Editing a nanobody against ribosomal silencing factor RsfS

Our starting design is a 123-residue nanobody whose three binding loops, CDR1 to CDR3, lie across the strands and neighbouring helices of RsfS from Gammaproteobacteria. Every structure and outcome here comes from computation, and none from an assay.

Target: MNSEQLLELVTTALEDIKAQNIRTIDVRGKTTLADYMVIASGTSGRHVQSAAESVALEAKKAGIQPLGVEGQESQEWVLVDLNDVIVHVMLPETRDFYNLEKLWLAEEAADTEKAAPEDPSLERVRRLRG

Starting binder: QVQLQESGGGLVQAGGSLRLSCAASERDAMILAMGWFRQAPGREREFLAQIKWFEDSTYYAESVKDRTTISRDNAKNTVYLEMNNLNADDTGIYFCAALAIVRGGKVKLGVYWGQGTQVTVSS

Predicted structure:
Amino acid sequence: MNSEQLLELVTTALEDIKAQNIRTIDVRGKTTLADYMVIASGTSGRHVQSAAESVALEAKKAGIQPLGVEGQESQEWVLVDLNDVIVHVMLPETRDFYNLEKLWLAEEAADTEKAAPEDPSLERVRRLRG
Amino acid sequence: QVQLQESGGGLVQAGGSLRLSCAASERDAMILAMGWFRQAPGREREFLAQIKWFEDSTYYAESVKDRTTISRDNAKNTVYLEMNNLNADDTGIYFCAALAIVRGGKVKLGVYWGQGTQVTVSS
Repeated sequence: MNSEQLLELVTTALEDIKAQNIRTIDVRGKTTLADYMVIASGTSGRHVQSAAESVALEAKKAGIQPLGVEGQESQEWVLVDLNDVIVHVMLPETRDFYNLEKLWLAEEAADTEKAAPEDPSLERVRRLRG
Repeated sequence: QVQLQESGGGLVQAGGSLRLSCAASERDAMILAMGWFRQAPGREREFLAQIKWFEDSTYYAESVKDRTTISRDNAKNTVYLEMNNLNADDTGIYFCAALAIVRGGKVKLGVYWGQGTQVTVSS
């Protein structure tokens, strides 16, 4: 399966489960990690999780084993790595917060030491990482 | 992995401008956004600006937005910070940061930092 076919499989799975605001970003020539990045929103945490699971399931049915799924427990931002296509499913607020002053600062605090402060931004980063 | 190298720091006269560069090199990683921060001695690291890597979206800290520009050149894998009308309060170490997905077994979202470049504003 080429990356164009995988992209269509992913977007179809997201449409079928009614994910919202589906965006495809062609990242060829901009990174070597993947060919496409797909971003979609879920209407609830359960919907975010279900949409990511649907993408992973449909890829497996087509013979594409996901390289990884990050953030399944968070229900706010789930990432599905299909090698050539990387899929993000997020709550709308999390997608806005991806615009990212507090996330940067929370991750820095976690990165510099293990006794991380109880910063709300740090808790969001922890949930996103699983 | 993501490695970041800042350049362009040094001594600058008050009222002058700075232009910093940060070159990224990544392996098994995808940069989603880059940002600039600074730290004066004895103070916490301060956010200045960020830019999304694949979209036309920038965001600036309120304290510097009127005199600061972040830009990127994806072909050179480089982010820039320009800041005008400098004063002594702008003295500090300026850090480049990347928000990236890294594949090193399991895929992870993380923040990666450069070593920083010193900017000193003289009166």

Residues are numbered sequentially along each chain, without an antibody numbering scheme. The binder's CDR1 rests beside the target's Thr31 and Leu33, CDR2 stretches from the target's Arg23 to its Tyr98, and CDR3 covers the strand surface around its Leu79 and Asp81. The binder's framework and the base of CDR3 gather around the target's Trp104. This design is the current lead as we begin.

Step 1. Should A29S bind worse than the current lead? Result: No, it is predicted to bind about the same. In CDR1, Ala29 hydrogen-bonds through its backbone to the target's Thr31, whereas serine only grazes Thr31 and Leu33. The binder's Gln50 gains a bond to the target's Tyr98 backbone, which may compensate. We keep alanine.

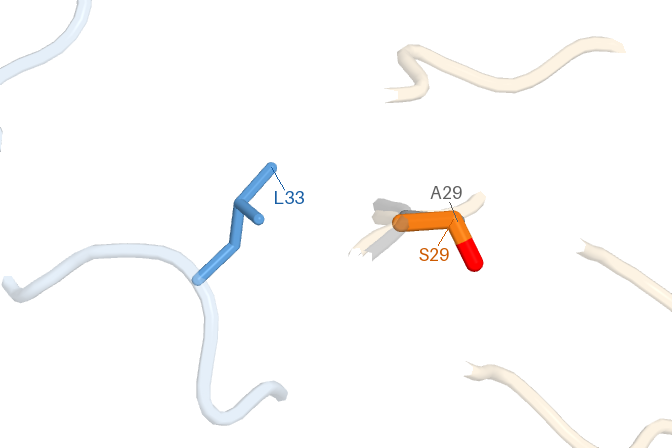
A29S beside the target's Leu33, with the old side chain gray, the new one orange and target residues blue. These views use one predicted model apiece and draw its polar contacts as dashes; the text follows the consensus of the predictions, so the two can differ.

Step 2. True or false: E55G boosts affinity. Result: False; predicted affinity goes down. Glu55 in CDR2 forms a salt bridge with the target's Arg23. Glycine, having no side chain, makes no lasting contact, and the binder shifts. The charge pair seems useful in this setting, though a more flexible loop could also contribute. Glutamate stays.

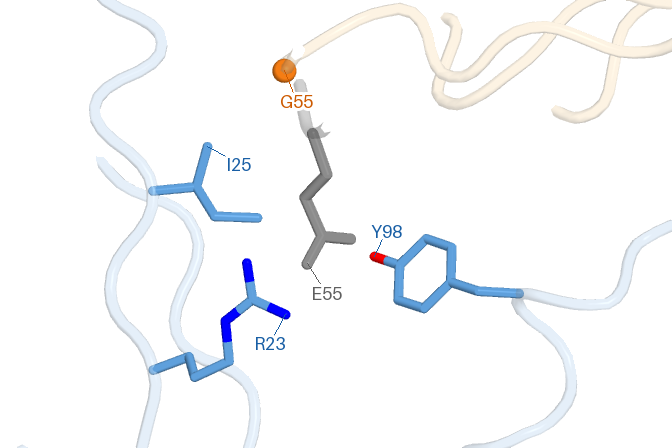
E55G with the target's Arg23, Ile25 and Tyr98.

Step 3. Does E55W bind more tightly than the current lead? Result: No, less tightly in the model. Tryptophan gives up the bridge to the target's Arg23 and leans on its Ile39. The new hydrophobic contact apparently does not repay the lost charge pair, so glutamate stays again.

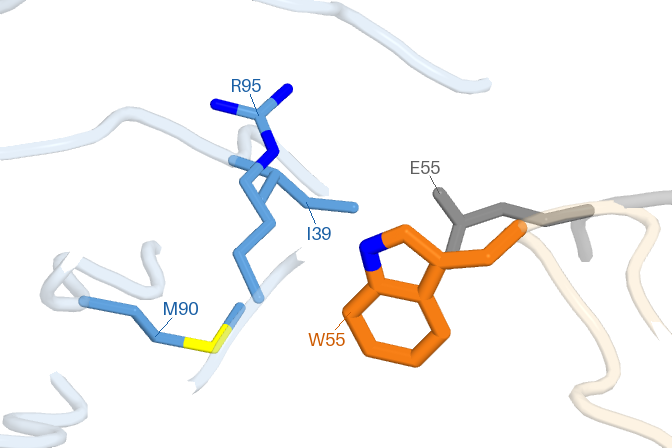
E55W near the target's Ile39, Met90 and Arg95, with the old binder laid onto the new pose.

Step 4. If the binder carried Q50W, R103Y and K108N, would binding strengthen? Result: No, it is predicted to weaken greatly. In the current lead, CDR2's Gln50 hydrogen-bonds to the target's Trp104 and Leu100 backbone. In CDR3, Arg103 pairs with the target's Asp81, while Lys108 merely brushes its Glu70. The variant has no reliable placement. Trading two polar anchors for aromatic rings is a plausible cause, but we cannot separate the edits, and we drop all three.

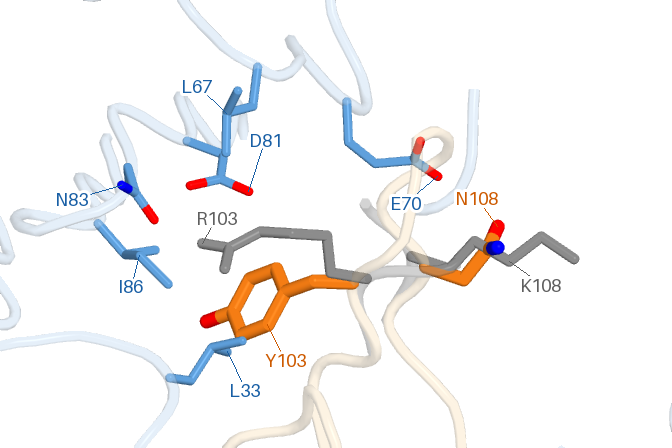
R103Y and K108N near the target's Leu33, Glu70 and Asp81, with the variant laid onto the earlier pose.

Step 5. What affinity change is expected from F54L, L99W and V111S? Result: A large predicted decrease. CDR2's Phe54 covers the target's Ile25, Val27, Lys30 and Met37, and CDR3's Leu99 and Val111 both touch its Trp104. The model cannot place this variant with confidence. Shrinking one hydrophobic side chain, enlarging another and making a third polar could each spoil the fit. None is kept.

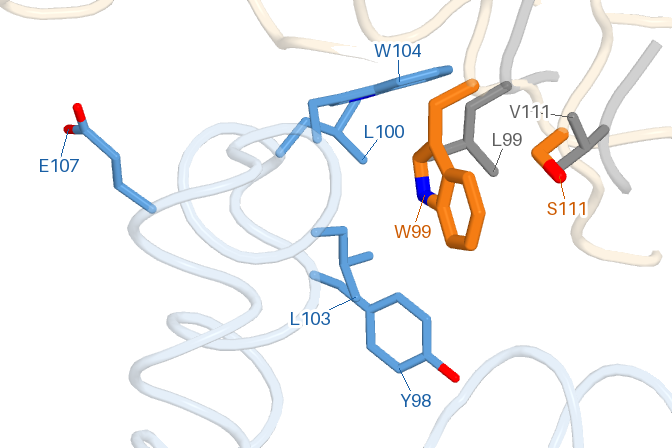
L99W and V111S near the target's Tyr98, Trp104 and Glu107.

Step 6. Should we expect K52M, E55D and I101L together to bind worse than the current lead? Result: No, about the same. The binder shifts, and position 52 in CDR2 moves from the target's Tyr98 to its Leu100. Position 101 in CDR3 keeps the target's Leu79 but swaps His88 for Ile86. The shorter Asp55 loses the salt bridge, so that bridge is not indispensable; new hydrogen bonds to the target's Lys30 and Asn83 may offset it. The current lead stands.

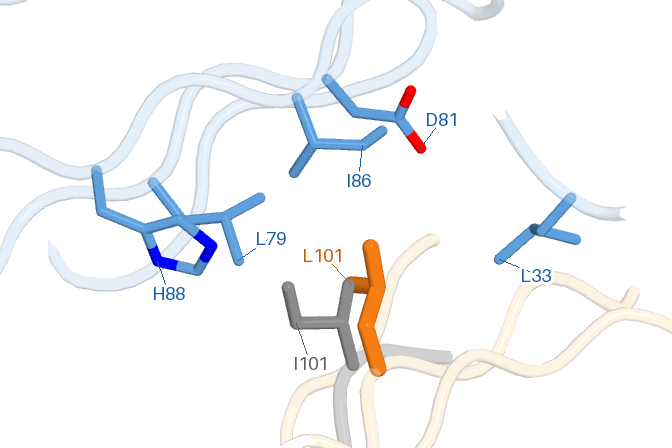
I101L among the target's Leu79, Ile86 and His88.

Step 7. True or false: V107I raises affinity. Result: True, predicted affinity goes up. CDR3's Val107 lies against the target's Gly68, Leu79 and Asp81; isoleucine, one carbon larger, lies against Asp81 and Ile86. The binder's Ile101 also reaches the target's Ile86, its Leu32 reaches His88, and its Lys52 reaches Phe97. A slightly bigger branched side chain seems to seat the loops better. This becomes the current lead.

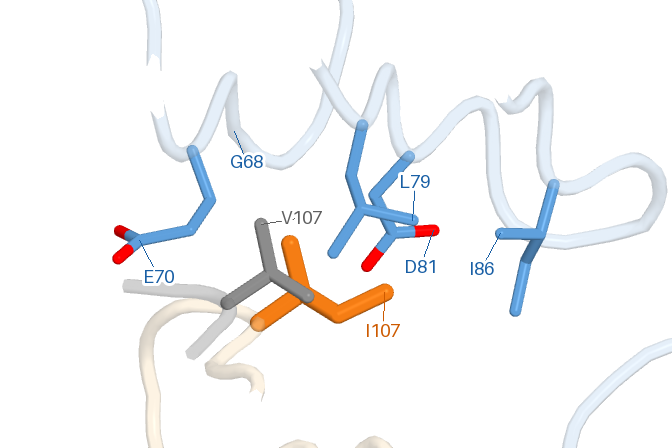
V107I with the target's Gly68, Leu79, Asp81 and Ile86.

Step 8. Does a variant with D28N, I101V and G105P bind more tightly? Result: No, it is modelled as binding just as tightly. Position 28 in CDR1 skims the target's Leu33 either way, and position 105 in CDR3 has no steady partner. Val101 keeps the target's Leu33 but loses isoleucine's contacts with Leu79, Ile86 and His88. The contacts do not explain why this costs nothing overall. We carry none forward.

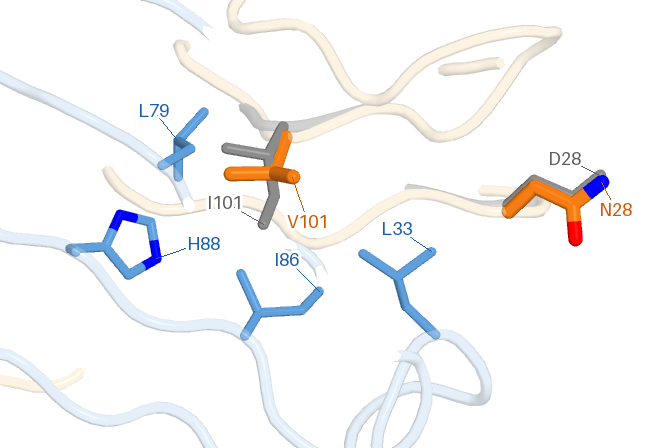
I101V and D28N near the target's Leu33, Leu79, Ile86 and His88.

Step 9. With G105P alone, would binding get stronger? Result: No, predicted binding stays about the same. The pose moves, but neither glycine nor proline holds on to the target. Proline restricts the backbone, which this part of CDR3 appears to tolerate. The current lead is unchanged.

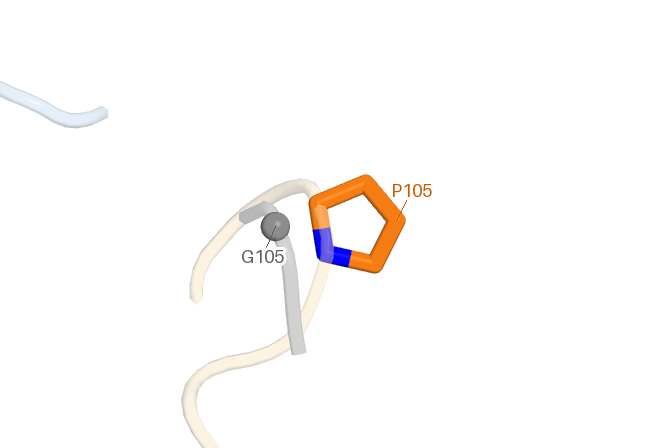
G105P, with the old binder laid onto the new pose and no target residue close enough to draw.

Step 10. What is the expected affinity change for I107Y? Result: A decrease, the model says. Isoleucine sits against the target's Asp81 and Ile86, while tyrosine only skims its Gly68, Glu70, Asp81 and Arg129. The binder's Lys52 also loses the target's Asp96 and Phe97. The ring is probably too large or too flat for this spot. Isoleucine stays.

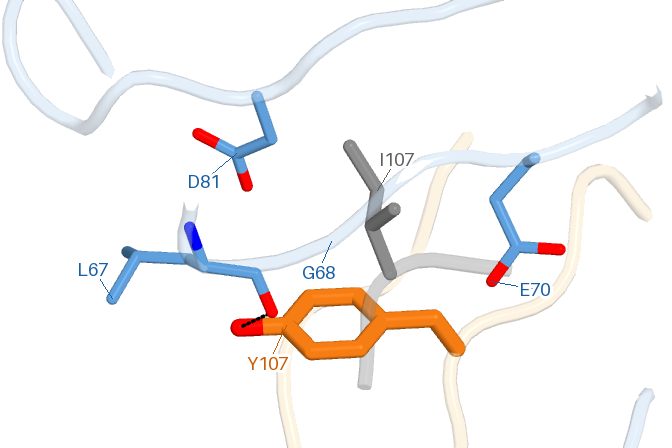
I107Y near the target's Gly68, Glu70 and Asp81, with the old binder laid onto the new pose.

Step 11. Should D28N alone bind worse than the current lead? Result: No, the prediction is about level. Aspartate and asparagine both make only glancing contact with the target's Leu33, so the charge seems unimportant here. The binder's Lys52 loses a bond to the target's Asp96 backbone without evident cost. We leave the edit aside.

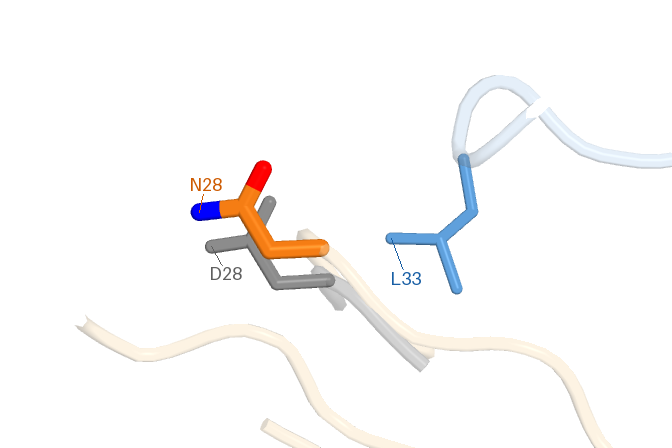
D28N beside the target's Leu33.

Step 12. True or false: K52R, F54I and L99G together boost affinity. Result: False; computed affinity falls sharply. In the current lead, Lys52 bonds to the backbone of the target's Arg95 and Asp96, Phe54 covers its Ile25 patch, and Leu99 touches its Trp77, Tyr98 and Leu103. No dependable pose emerges for the variant. Lost hydrophobic bulk may be responsible, though no edit is isolated. All are discarded.

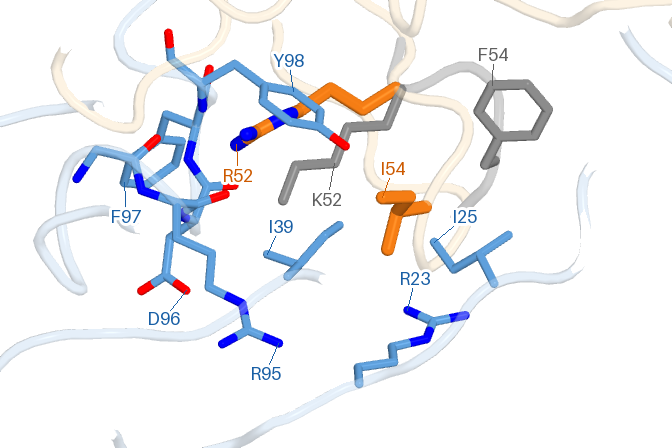
F54I and K52R near the target's Ile25, Arg95, Asp96 and Phe97, with the variant laid onto the earlier pose.

Step 13. Does the K52S, R103L and V111L variant bind more tightly? Result: No, it is predicted to bind less tightly. The binder shifts, and Ser52 loses lysine's backbone bonds, only brushing the target's Tyr98. Leu103 touches the target's Leu33 and Ile86 but cannot reproduce arginine's bridge to Asp81 or its bonds to the Leu33 and Asn83 backbone. Leu111 retains the target's Trp104 and loses Glu107. The missing polar links are a likely cause, and we keep the current lead.

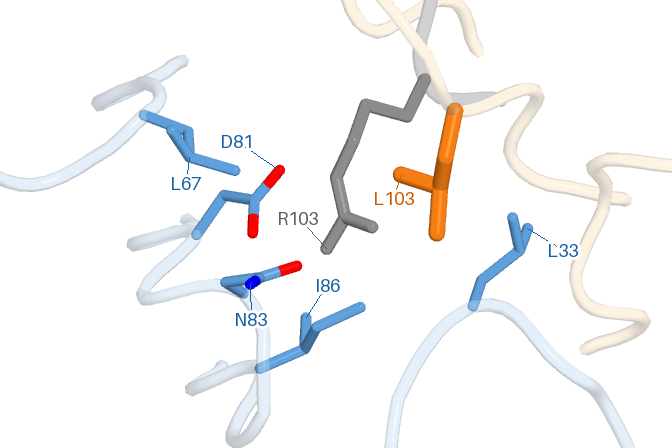
R103L with the target's Leu33, Asp81, Asn83 and Ile86.

Step 14. If the binder carried L32W, L99W and R103F, would binding get stronger? Result: No, the model makes it much weaker. CDR1's Leu32 normally fits against the target's Met37, Trp77 and His88, Leu99 shares that Trp77, and Arg103 pairs with the target's Asp81. The variant's position is too uncertain to yield contacts. Crowding and the lost charge are both candidates, so we cannot blame one edit. None is retained.

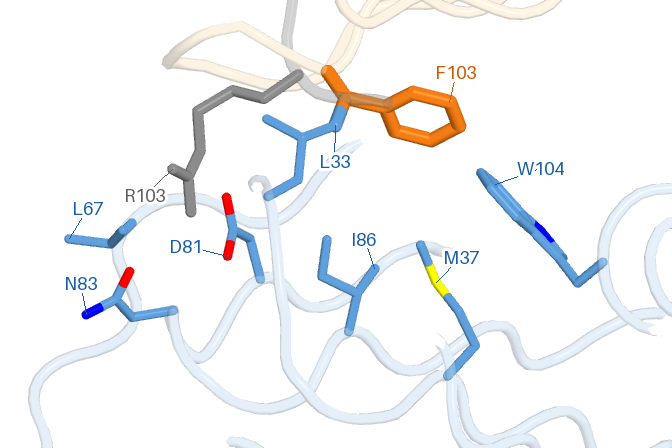
R103F near the target's Leu33, Leu67, Asp81 and Asn83.

Step 15. What affinity change is expected from D28N, G105P and K106G? Result: A predicted increase. Asn28 still grazes the target's Leu33, and Pro105 has no steady contact. In CDR3, Lys106 brushes the target's Val69, while Gly106 brushes its Leu67. Next door, the binder's Ile107 gains the target's Gly68 and Val69. Proline followed by glycine may form a turn that settles the loop. D28N and G105P are each neutral alone, but K106G is never tried alone, so the gain belongs to the set. This becomes the current lead.

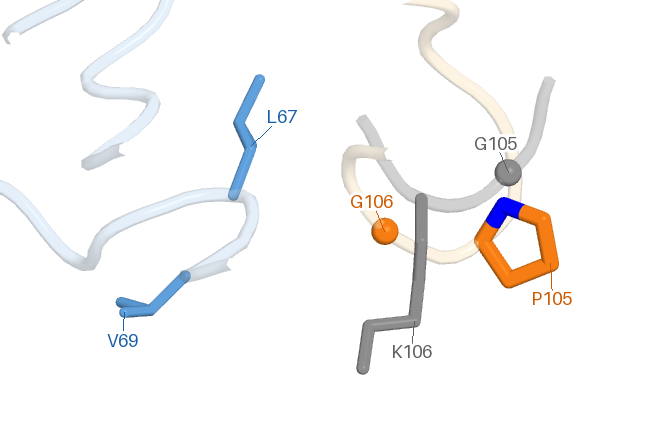
K106G and G105P near the target's Leu67 and Val69.

Step 16. Should I107K bind worse than the current lead? Result: Yes, it is predicted to bind worse. Isoleucine touches the target's Gly68, Val69, Asp81 and Ile86. Lysine might in principle pair with that Asp81, yet it finds no stable contact, and the binder's Ile101 loses the target's Leu33. The site seems to prefer compact hydrophobic packing. Isoleucine stays.

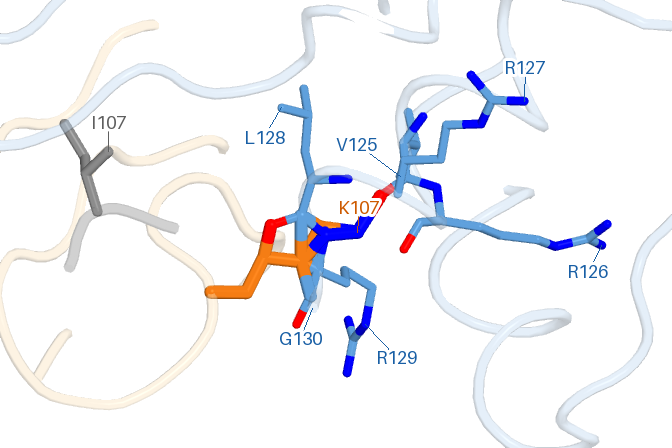
I107K with the target's Val125 through Gly130, the old binder laid onto the new pose.

The best design overall comes from step 15 and carries D28N, G105P, K106G and V107I. It is predicted to bind far better than the start, with moderate confidence in the modelled interface.

Final binder: QVQLQESGGGLVQAGGSLRLSCAASERNAMILAMGWFRQAPGREREFLAQIKWFEDSTYYAESVKDRTTISRDNAKNTVYLEMNNLNADDTGIYFCAALAIVRGPGIKLGVYWGQGTQVTVSS

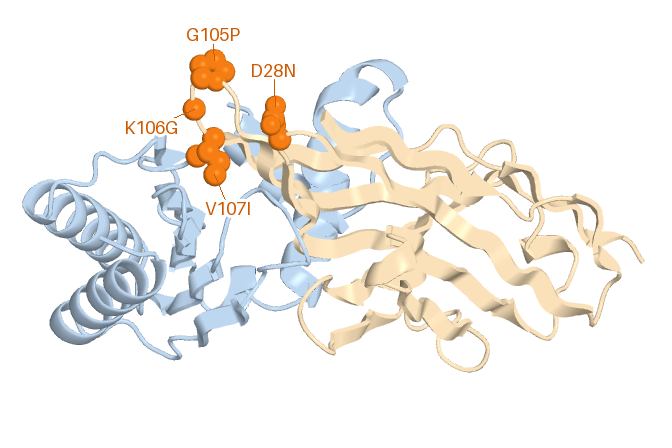
The whole final complex, with the target pale blue, the binder pale orange and side chains that differ from the start as orange spheres.

So what does this target want? The predictions favor a medium, branched hydrophobic side chain at binder position 107, against the target's Gly68, Val69, Asp81 and Ile86. Isoleucine beats valine there, and tyrosine and lysine both fall short of isoleucine. They also favor Pro105 and Gly106 just before it, in combination with Asn28. Glu55, facing the target's Arg23, does better than glycine or tryptophan.

The remaining advice rests on contacts and combined edits, so it is less certain. The models favor keeping Arg103 against the target's Asp81, Gln50 and Lys52 as hydrogen-bond donors, and Phe54 over the target's Ile25, Val27 and Met37. Binder positions 32, 99, 101 and 111 suit aliphatic side chains against the surface spanning the target's Trp77, Leu79 and Trp104. Above all, the predictions argue against changing several of these anchors at once to bulky aromatics or to much smaller residues.